Engineer: The target is a HIT domain-containing protein from Lactobacillaceae: MTTSKQTNCPFCDKPANEILLSNYLAVAFNDIHPMAPGHMLIVPRRHCQTLFDATPEEQHAMMDLLSQAKQSLDVQLHPRGYQVFSHVGQIAGQRVDHAHIHLVPVA

The starting binder is a nanobody: QVQLQESGGGLVQAGGSLRLSCVASGRTISNDDMVWFRQAPGKERKFVAAIDGGRTHYAESVKGRFTISRDNAKNTVHLQMNSLKPEDTAVYYCHSWDPSANQDYWGKGTQVTVSS

Predicted starting complex, target first:
Amino acid sequence: MTTSKQTNCPFCDKPANEILLSNYLAVAFNDIHPMAPGHMLIVPRRHCQTLFDATPEEQHAMMDLLSQAKQSLDVQLHPRGYQVFSHVGQIAGQRVDHAHIHLVPVA
Amino acid sequence: QVQLQESGGGLVQAGGSLRLSCVASGRTISNDDMVWFRQAPGKERKFVAAIDGGRTHYAESVKGRFTISRDNAKNTVHLQMNSLKPEDTAVYYCHSWDPSANQDYWGKGTQVTVSS
Repeated sequence: MTTSKQTNCPFCDKPANEILLSNYLAVAFNDIHPMAPGHMLIVPRRHCQTLFDATPEEQHAMMDLLSQAKQSLDVQLHPRGYQVFSHVGQIAGQRVDHAHIHLVPVA
Repeated sequence: QVQLQESGGGLVQAGGSLRLSCVASGRTISNDDMVWFRQAPGKERKFVAAIDGGRTHYAESVKGRFTISRDNAKNTVHLQMNSLKPEDTAVYYCHSWDPSANQDYWGKGTQVTVSS
């Protein structure tokens, strides 16, 4: 086992049947406590703590998947807009120590 | 039991070329996201190139010099490395991501050494 995943991380341990989209360095799945219907998380496959700890290639892969997820939600929910954000650090609201971007449809 | 075996590493002069191969056994990798990583001594493992659903991706430092390809008939992924530089010196690792099982596999690595 190299160092791509961390034991006891709920994002590293996400079951395959819960992964909605994936690419070469990132995966996307539903937030288990959604702010709105269709609230998705975009995360790097490698365990790193914050968005700023992701490599440029990981960040690029996350942005590609974010765009793909947005397109899927456009078709499914026809939202009028989206909130896109990442909480960096516990004081800023980060609850899981695995980098993630929130994609939240706004009706 | 799934195994990834890299080959094709070695010592080469700057400006030279090498072709790495990664042969898989124990499962078919045609639907996997396949990635090459490299690790220089004392440094973190870094992304080099990926092939993902027929699309290819490259680290900026290797664009135009390296080409990743897949040979599904041989259950193999290749990395063609041209115009090699001393900073390409590293152990190169093949990585397979099985999206249907959310499971990854790593090879043991092959050494590439580029002398000036």

How does it sit on the target?

Analyst: Every structure and change in binding here is computed, not measured. Numbering runs sequentially along each chain, with no antibody scheme.

Much of the modelled interface gathers around the target's Tyr24, a loop residue met by the binder's Asp33 in CDR1, Phe47 in the framework, and Ala50, Asp52 and His57 in CDR2. Asp33 also forms a salt bridge with target Arg45, and Phe47 reaches target Leu25 and Glu57. In CDR3, Trp97 lies against target Lys5 and Arg45, while Asn102 meets target Lys5, Lys14, Ala16 and Ile19. This design is the first incumbent, the running best against which each variant is judged.

Engineer: Would phenylalanine in place of His57 make the binder better?

Analyst: Probably not; predicted binding is worse. His57 rests against target Tyr24, and with phenylalanine the nanobody has no dependable placement. The mutation keeps an aromatic ring but removes its nitrogens, so histidine's polarity or smaller size may matter here.

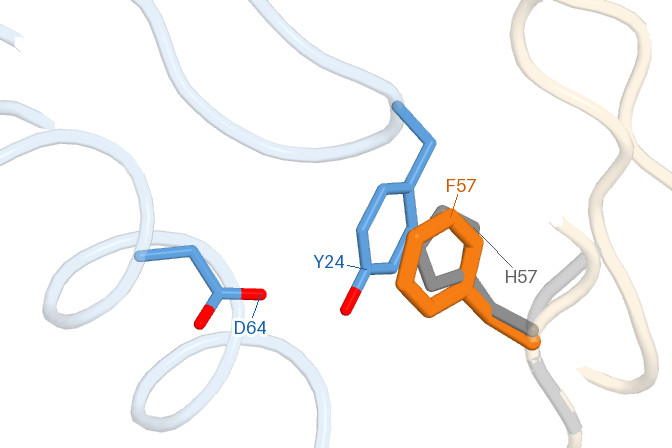
Phenylalanine in place of His57 near target Tyr24 and Asp64, with the old side chain gray, the new one orange and target residues blue. Dashes in these pictures mark polar contacts in a single prediction; the discussion ignores those that don't recur across predictions.

Engineer: What is your best estimate for tryptophan in place of Val35: does it strengthen, weaken or preserve binding?

Analyst: It weakens it, by this estimate. Val35, in CDR1, only grazes target Tyr24, and the variant settles into no convincing complex. A light contact need not mean spare room, and the large indole plausibly crowds its neighbours.

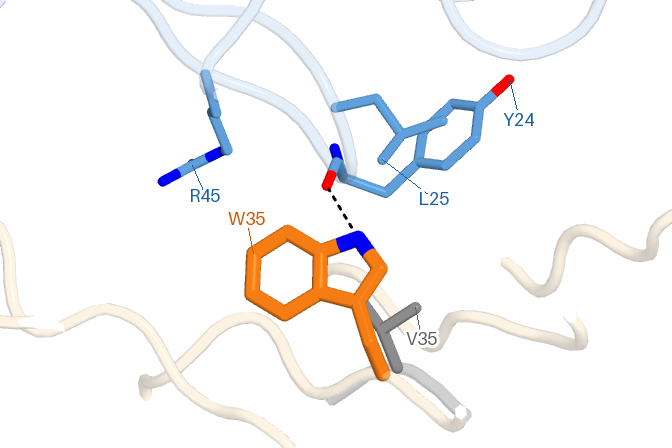
Tryptophan in place of Val35, with target Tyr24, Leu25 and Arg45.

Engineer: Pick the word for binding with tyrosine in place of Asn102: stronger or weaker?

Analyst: Weaker, as predicted. Asn102 hydrogen-bonds through its backbone to target Lys5, bonds to the backbone of target Lys14, and nestles against Ala16 and Ile19. With tyrosine, the binding arrangement becomes uncertain. I infer that a compact amide fits beside this target backbone better than a bulky ring.

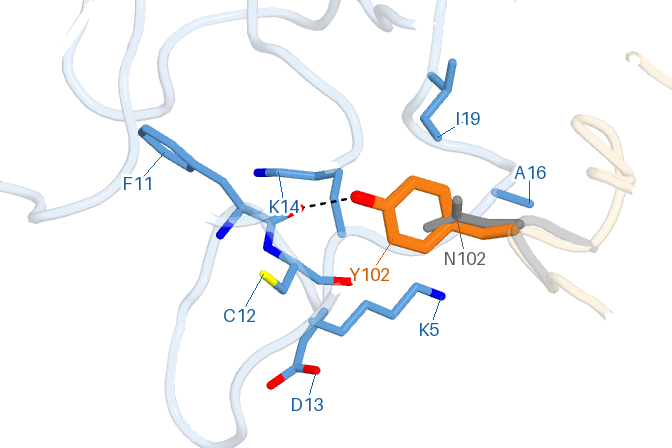
Tyrosine in place of Asn102, with target residues including Lys5, Lys14, Ala16 and Ile19.

Engineer: Explain briefly how threonine in place of Pro99 changes binding.

Analyst: It leaves predicted binding about as it is. This CDR3 proline brushes target Ala16 and Ser22, while threonine brushes Ser22 and Arg45. The binder's Trp97 also loses its contact with target Lys5. Proline's rigid ring seems dispensable, but with no gain the mutation is not kept.

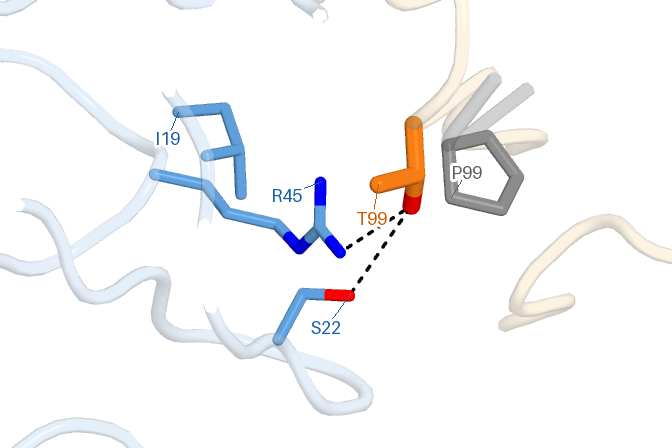
Threonine in place of Pro99, with target Ile19, Ser22 and Arg45.

Engineer: Would aspartate in place of Asn31 improve the binder?

Analyst: Probably not; it looks unchanged in the prediction. Neither residue at this CDR1 position holds a lasting contact with the target, so the added negative charge has no evident partner. Asn31 stays.

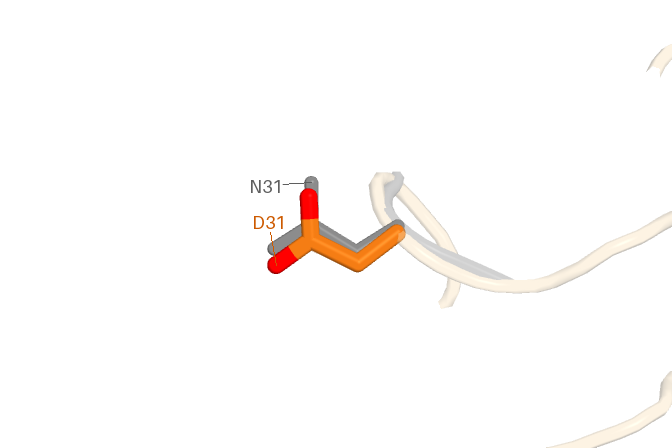
Aspartate in place of Asn31, with no target residue close enough to be drawn.

Engineer: Do you estimate that proline in place of Ser100 strengthens, weakens or preserves binding?

Analyst: Weakens, by the computed estimate. Ser100 has only a glancing contact with target Ala16, yet the variant cannot be placed reliably. That contact hardly explains the result. Proline restricts the backbone and removes its amide hydrogen, which may distort CDR3.

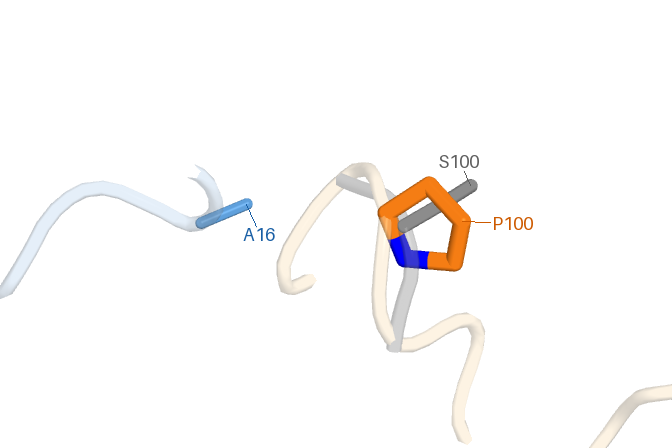
Proline in place of Ser100, with target Ala16.

Engineer: Stronger or weaker with phenylalanine in place of Pro99?

Analyst: Weaker is the prediction. Proline's light contacts with target Ala16 and Ser22 give way to an ill-defined complex. Since threonine is tolerated here, the bulk of phenylalanine is a likelier cause than the loss of proline.

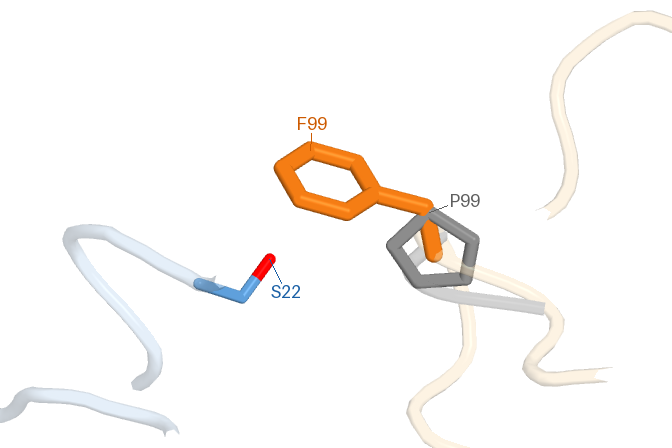
Phenylalanine in place of Pro99, laid onto the earlier design's pose, with target Ser22.

Engineer: What does aspartate in place of Asn102 do?

Analyst: It erodes modelled binding. No trustworthy arrangement replaces asparagine's hydrogen bonds to target Lys5 and Lys14. Aspartate is nearly the same size, but it is charged and its side chain cannot donate a hydrogen bond. That probably suits nearby backbone carbonyls poorly, even with lysines close by.

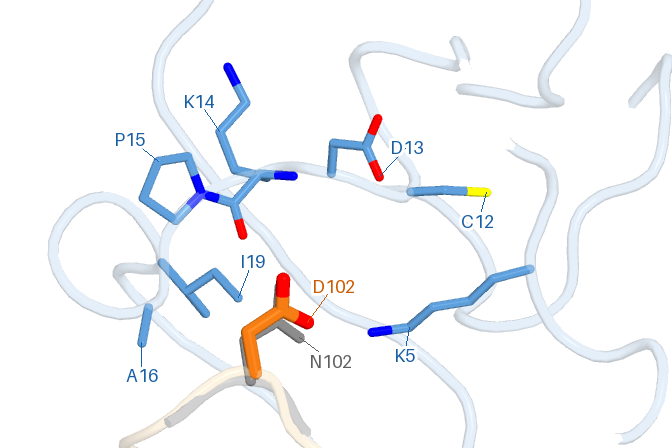
Aspartate in place of Asn102, laid onto the earlier design's pose, with target residues including Lys5, Asp13, Lys14 and Ala16.

Engineer: Would arginine in place of Asp33, together with valine in place of Ala101, make a better binder?

Analyst: Probably not; the pair is predicted to be worse. Asp33 lies against target Tyr24 and pairs with Arg45, while Ala101 in CDR3 skims target Ala16. The variant has no clear docking position. A long, positive side chain near target Arg45 could be repelled or crowded, but neither mutation can be blamed alone.

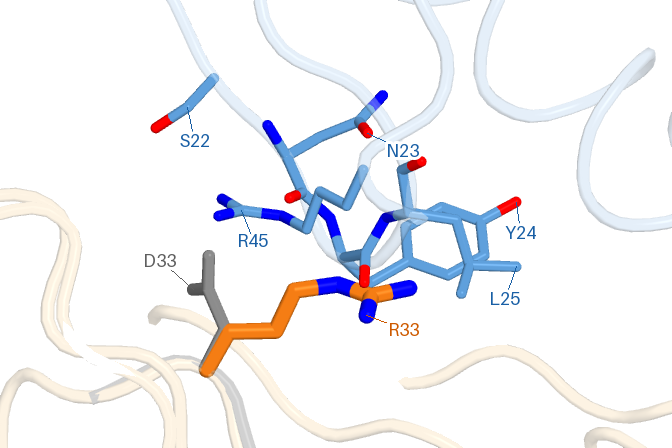
Arginine in place of Asp33, laid onto the earlier design's pose, with target Ser22, Asn23, Tyr24, Leu25 and Arg45.

Engineer: What is your estimate for isoleucine in place of Ala59?

Analyst: It preserves binding, by this estimate. Ala59, in CDR2, scarcely reaches Glu57 on a target helix, whereas isoleucine sits firmly against it. The binder's Asp33 also gains a hydrogen bond to the backbone of target Tyr24. The extra contacts bring no evident advantage, so alanine stays.

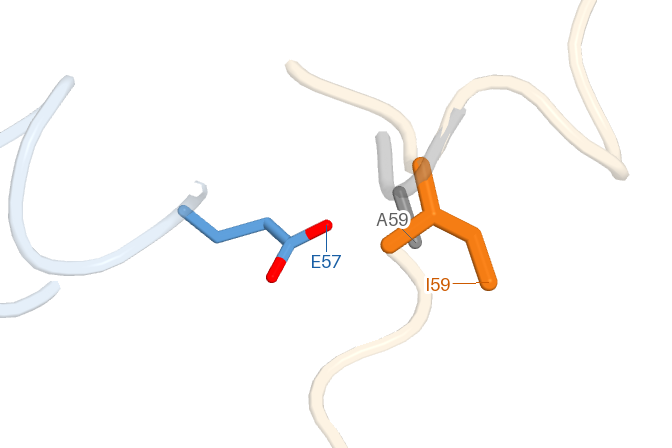
Isoleucine in place of Ala59, with target Glu57.

Engineer: Which word fits serine in place of Ala50: stronger or weaker?

Analyst: Weaker, as computed. Alanine's methyl group presses against target Tyr24, and with serine no reliable complex emerges. Burying a hydroxyl without a partner is costly, which may be why so small a mutation matters.

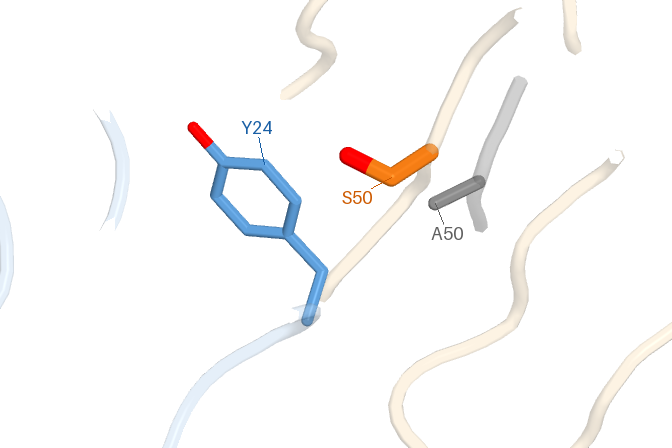
Serine in place of Ala50, with target Tyr24.

Engineer: Briefly, how does valine in place of Ala59 change binding?

Analyst: Expected binding stays about the same. Valine, like alanine, makes only faint contact with target Glu57. The position seems to accept several aliphatic sizes without rewarding any. The starting design remains the incumbent.

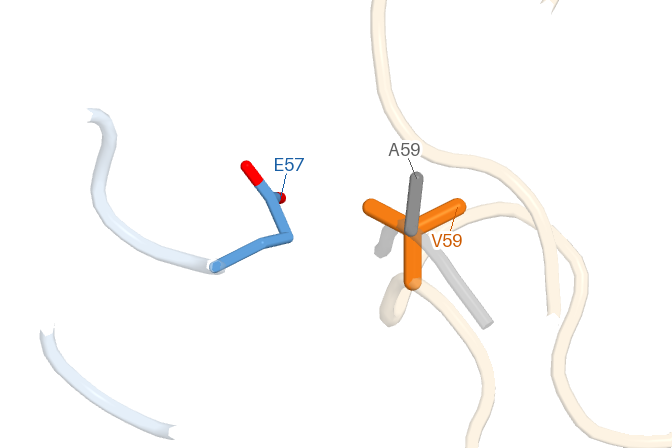
Valine in place of Ala59, with target Glu57.

Engineer: Would isoleucine in place of Trp97, plus glutamate in place of Asp104, make the binder better?

Analyst: Probably, yes; predicted binding improves. In CDR3, Trp97 lies against target Lys5 and Arg45, whereas isoleucine meets Tyr24 and Arg45. Asp104 just brushes target Ser4, but glutamate, one carbon longer, forms salt bridges with Lys5 and Arg45. Meanwhile the binder's Asp33 loses its salt bridge to target Arg45, and its Asp52 loses both contact with target Asn23 and a hydrogen bond to the Tyr24 backbone.

The smaller isoleucine may make room for glutamate to reach those positive charges, though the mutations' separate effects are unknown. Both pass into the new incumbent.

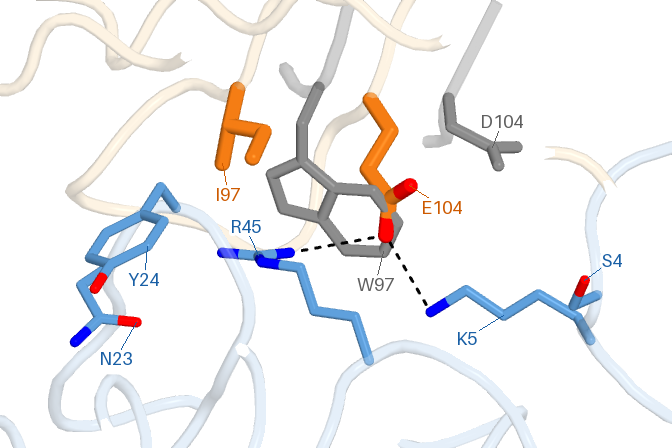
Isoleucine in place of Trp97 and glutamate in place of Asp104, with target Ser4, Lys5, Asn23, Tyr24 and Arg45.

Engineer: Does threonine in place of Ala101 strengthen, weaken or preserve binding, by your best estimate?

Analyst: It strengthens it greatly, by this prediction. Threonine only skims target Ala16, as alanine does, so the local contact does not explain the gain. Elsewhere, the binder's Asn102 gains a hydrogen bond to the backbone of target Ala16. In the framework, the backbone of Glu60 bonds to target Glu57, and the binder's own Arg45 meets target Met1. Threonine may shift CDR3 and with it the seating of the nanobody. This variant becomes the incumbent.

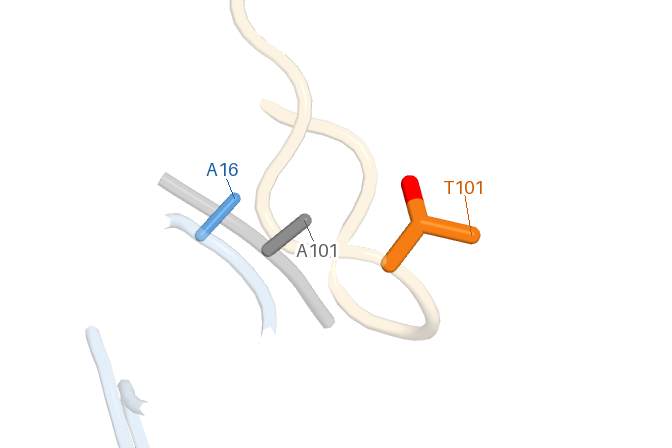
Threonine in place of Ala101, with target Ala16.

Engineer: Stronger or weaker with valine in place of Asn102?

Analyst: Weaker, as modelled. In the incumbent, Asn102 fits against target Ala16 and Ile19 and hydrogen-bonds to their backbones and to Ser22. Valine keeps only the packing against Ile19. Taken with tyrosine and aspartate, this suggests a need for a compact, neutral side chain able to donate and accept hydrogen bonds. Asn102 stays.

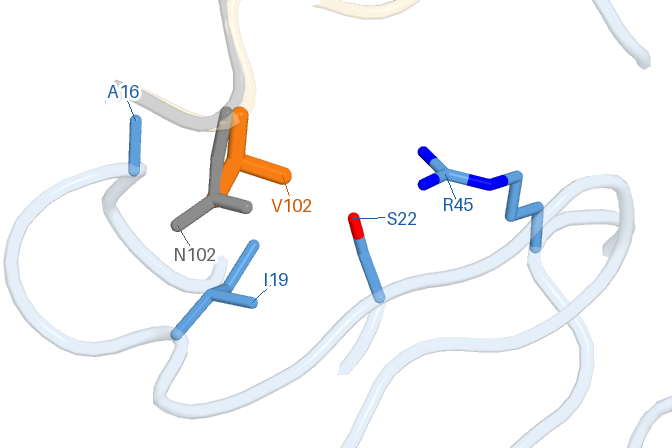
Valine in place of Asn102, with target Ala16, Ile19, Ser22 and Arg45.

Engineer: Explain how valine in place of Asp33 changes binding.

Analyst: It boosts predicted binding. In the incumbent, Asp33 has no salt bridge and only grazes target Ser22, Asn23 and Tyr24. Valine settles against Tyr24, although the binder's Ile97 loses its contact there. Replacing an unpaired charge with a small nonpolar group plausibly suits the aromatic ring, and might not help while the salt bridge is intact. The mutation is kept.

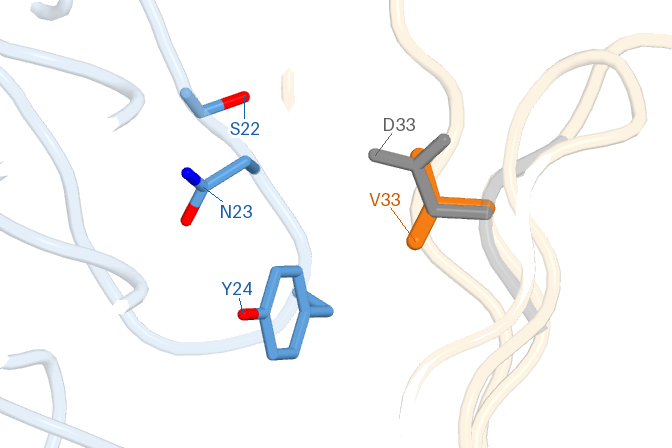
Valine in place of Asp33, with target Ser22, Asn23 and Tyr24.

Engineer: Which design is best overall?

Analyst: The one with valine in place of Asp33, isoleucine in place of Trp97, threonine in place of Ala101 and glutamate in place of Asp104. Its interface is confidently modelled, and its predicted binding is far better than the starting design's.

Its sequence is: QVQLQESGGGLVQAGGSLRLSCVASGRTISNDVMVWFRQAPGKERKFVAAIDGGRTHYAESVKGRFTISRDNAKNTVHLQMNSLKPEDTAVYYCHSIDPSTNQEYWGKGTQVTVSS

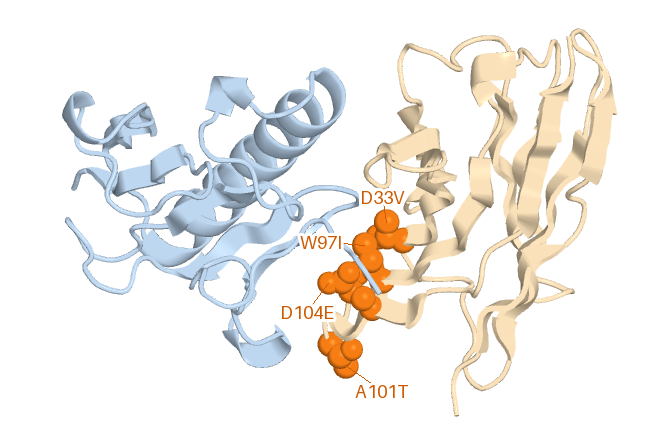
The whole final complex, with the target pale blue, the binder pale orange and side chains that differ from the start as orange spheres.

Engineer: What does this target want from a binder?

Analyst: The predictions favor a snug, mostly nonpolar surround for target Tyr24, made of the binder's Val33, Val35, Phe47 and Ala50, with His57 adding a hydrogen bond. At target Arg45, they favor aliphatic Ile97 together with a long acidic side chain, Glu104. Along target Ala16, Ile19 and Ser22, they favor the neutral amide of Asn102, with Thr101 beside it.

The framework contributes as well: Phe37 and Phe47 cover target Leu25, Glu44 pairs with target Arg46, the Glu60 backbone bonds to target Glu57, and Trp106 rests on target Thr2.

On the binder, the predictions discourage large aromatics at 35 and 99, serine at 50, phenylalanine at 57, proline at 100 and giving up Asn102. Arginine at 33 with valine at 101 also fares poorly, while the mutations at 31 and 59 make little difference.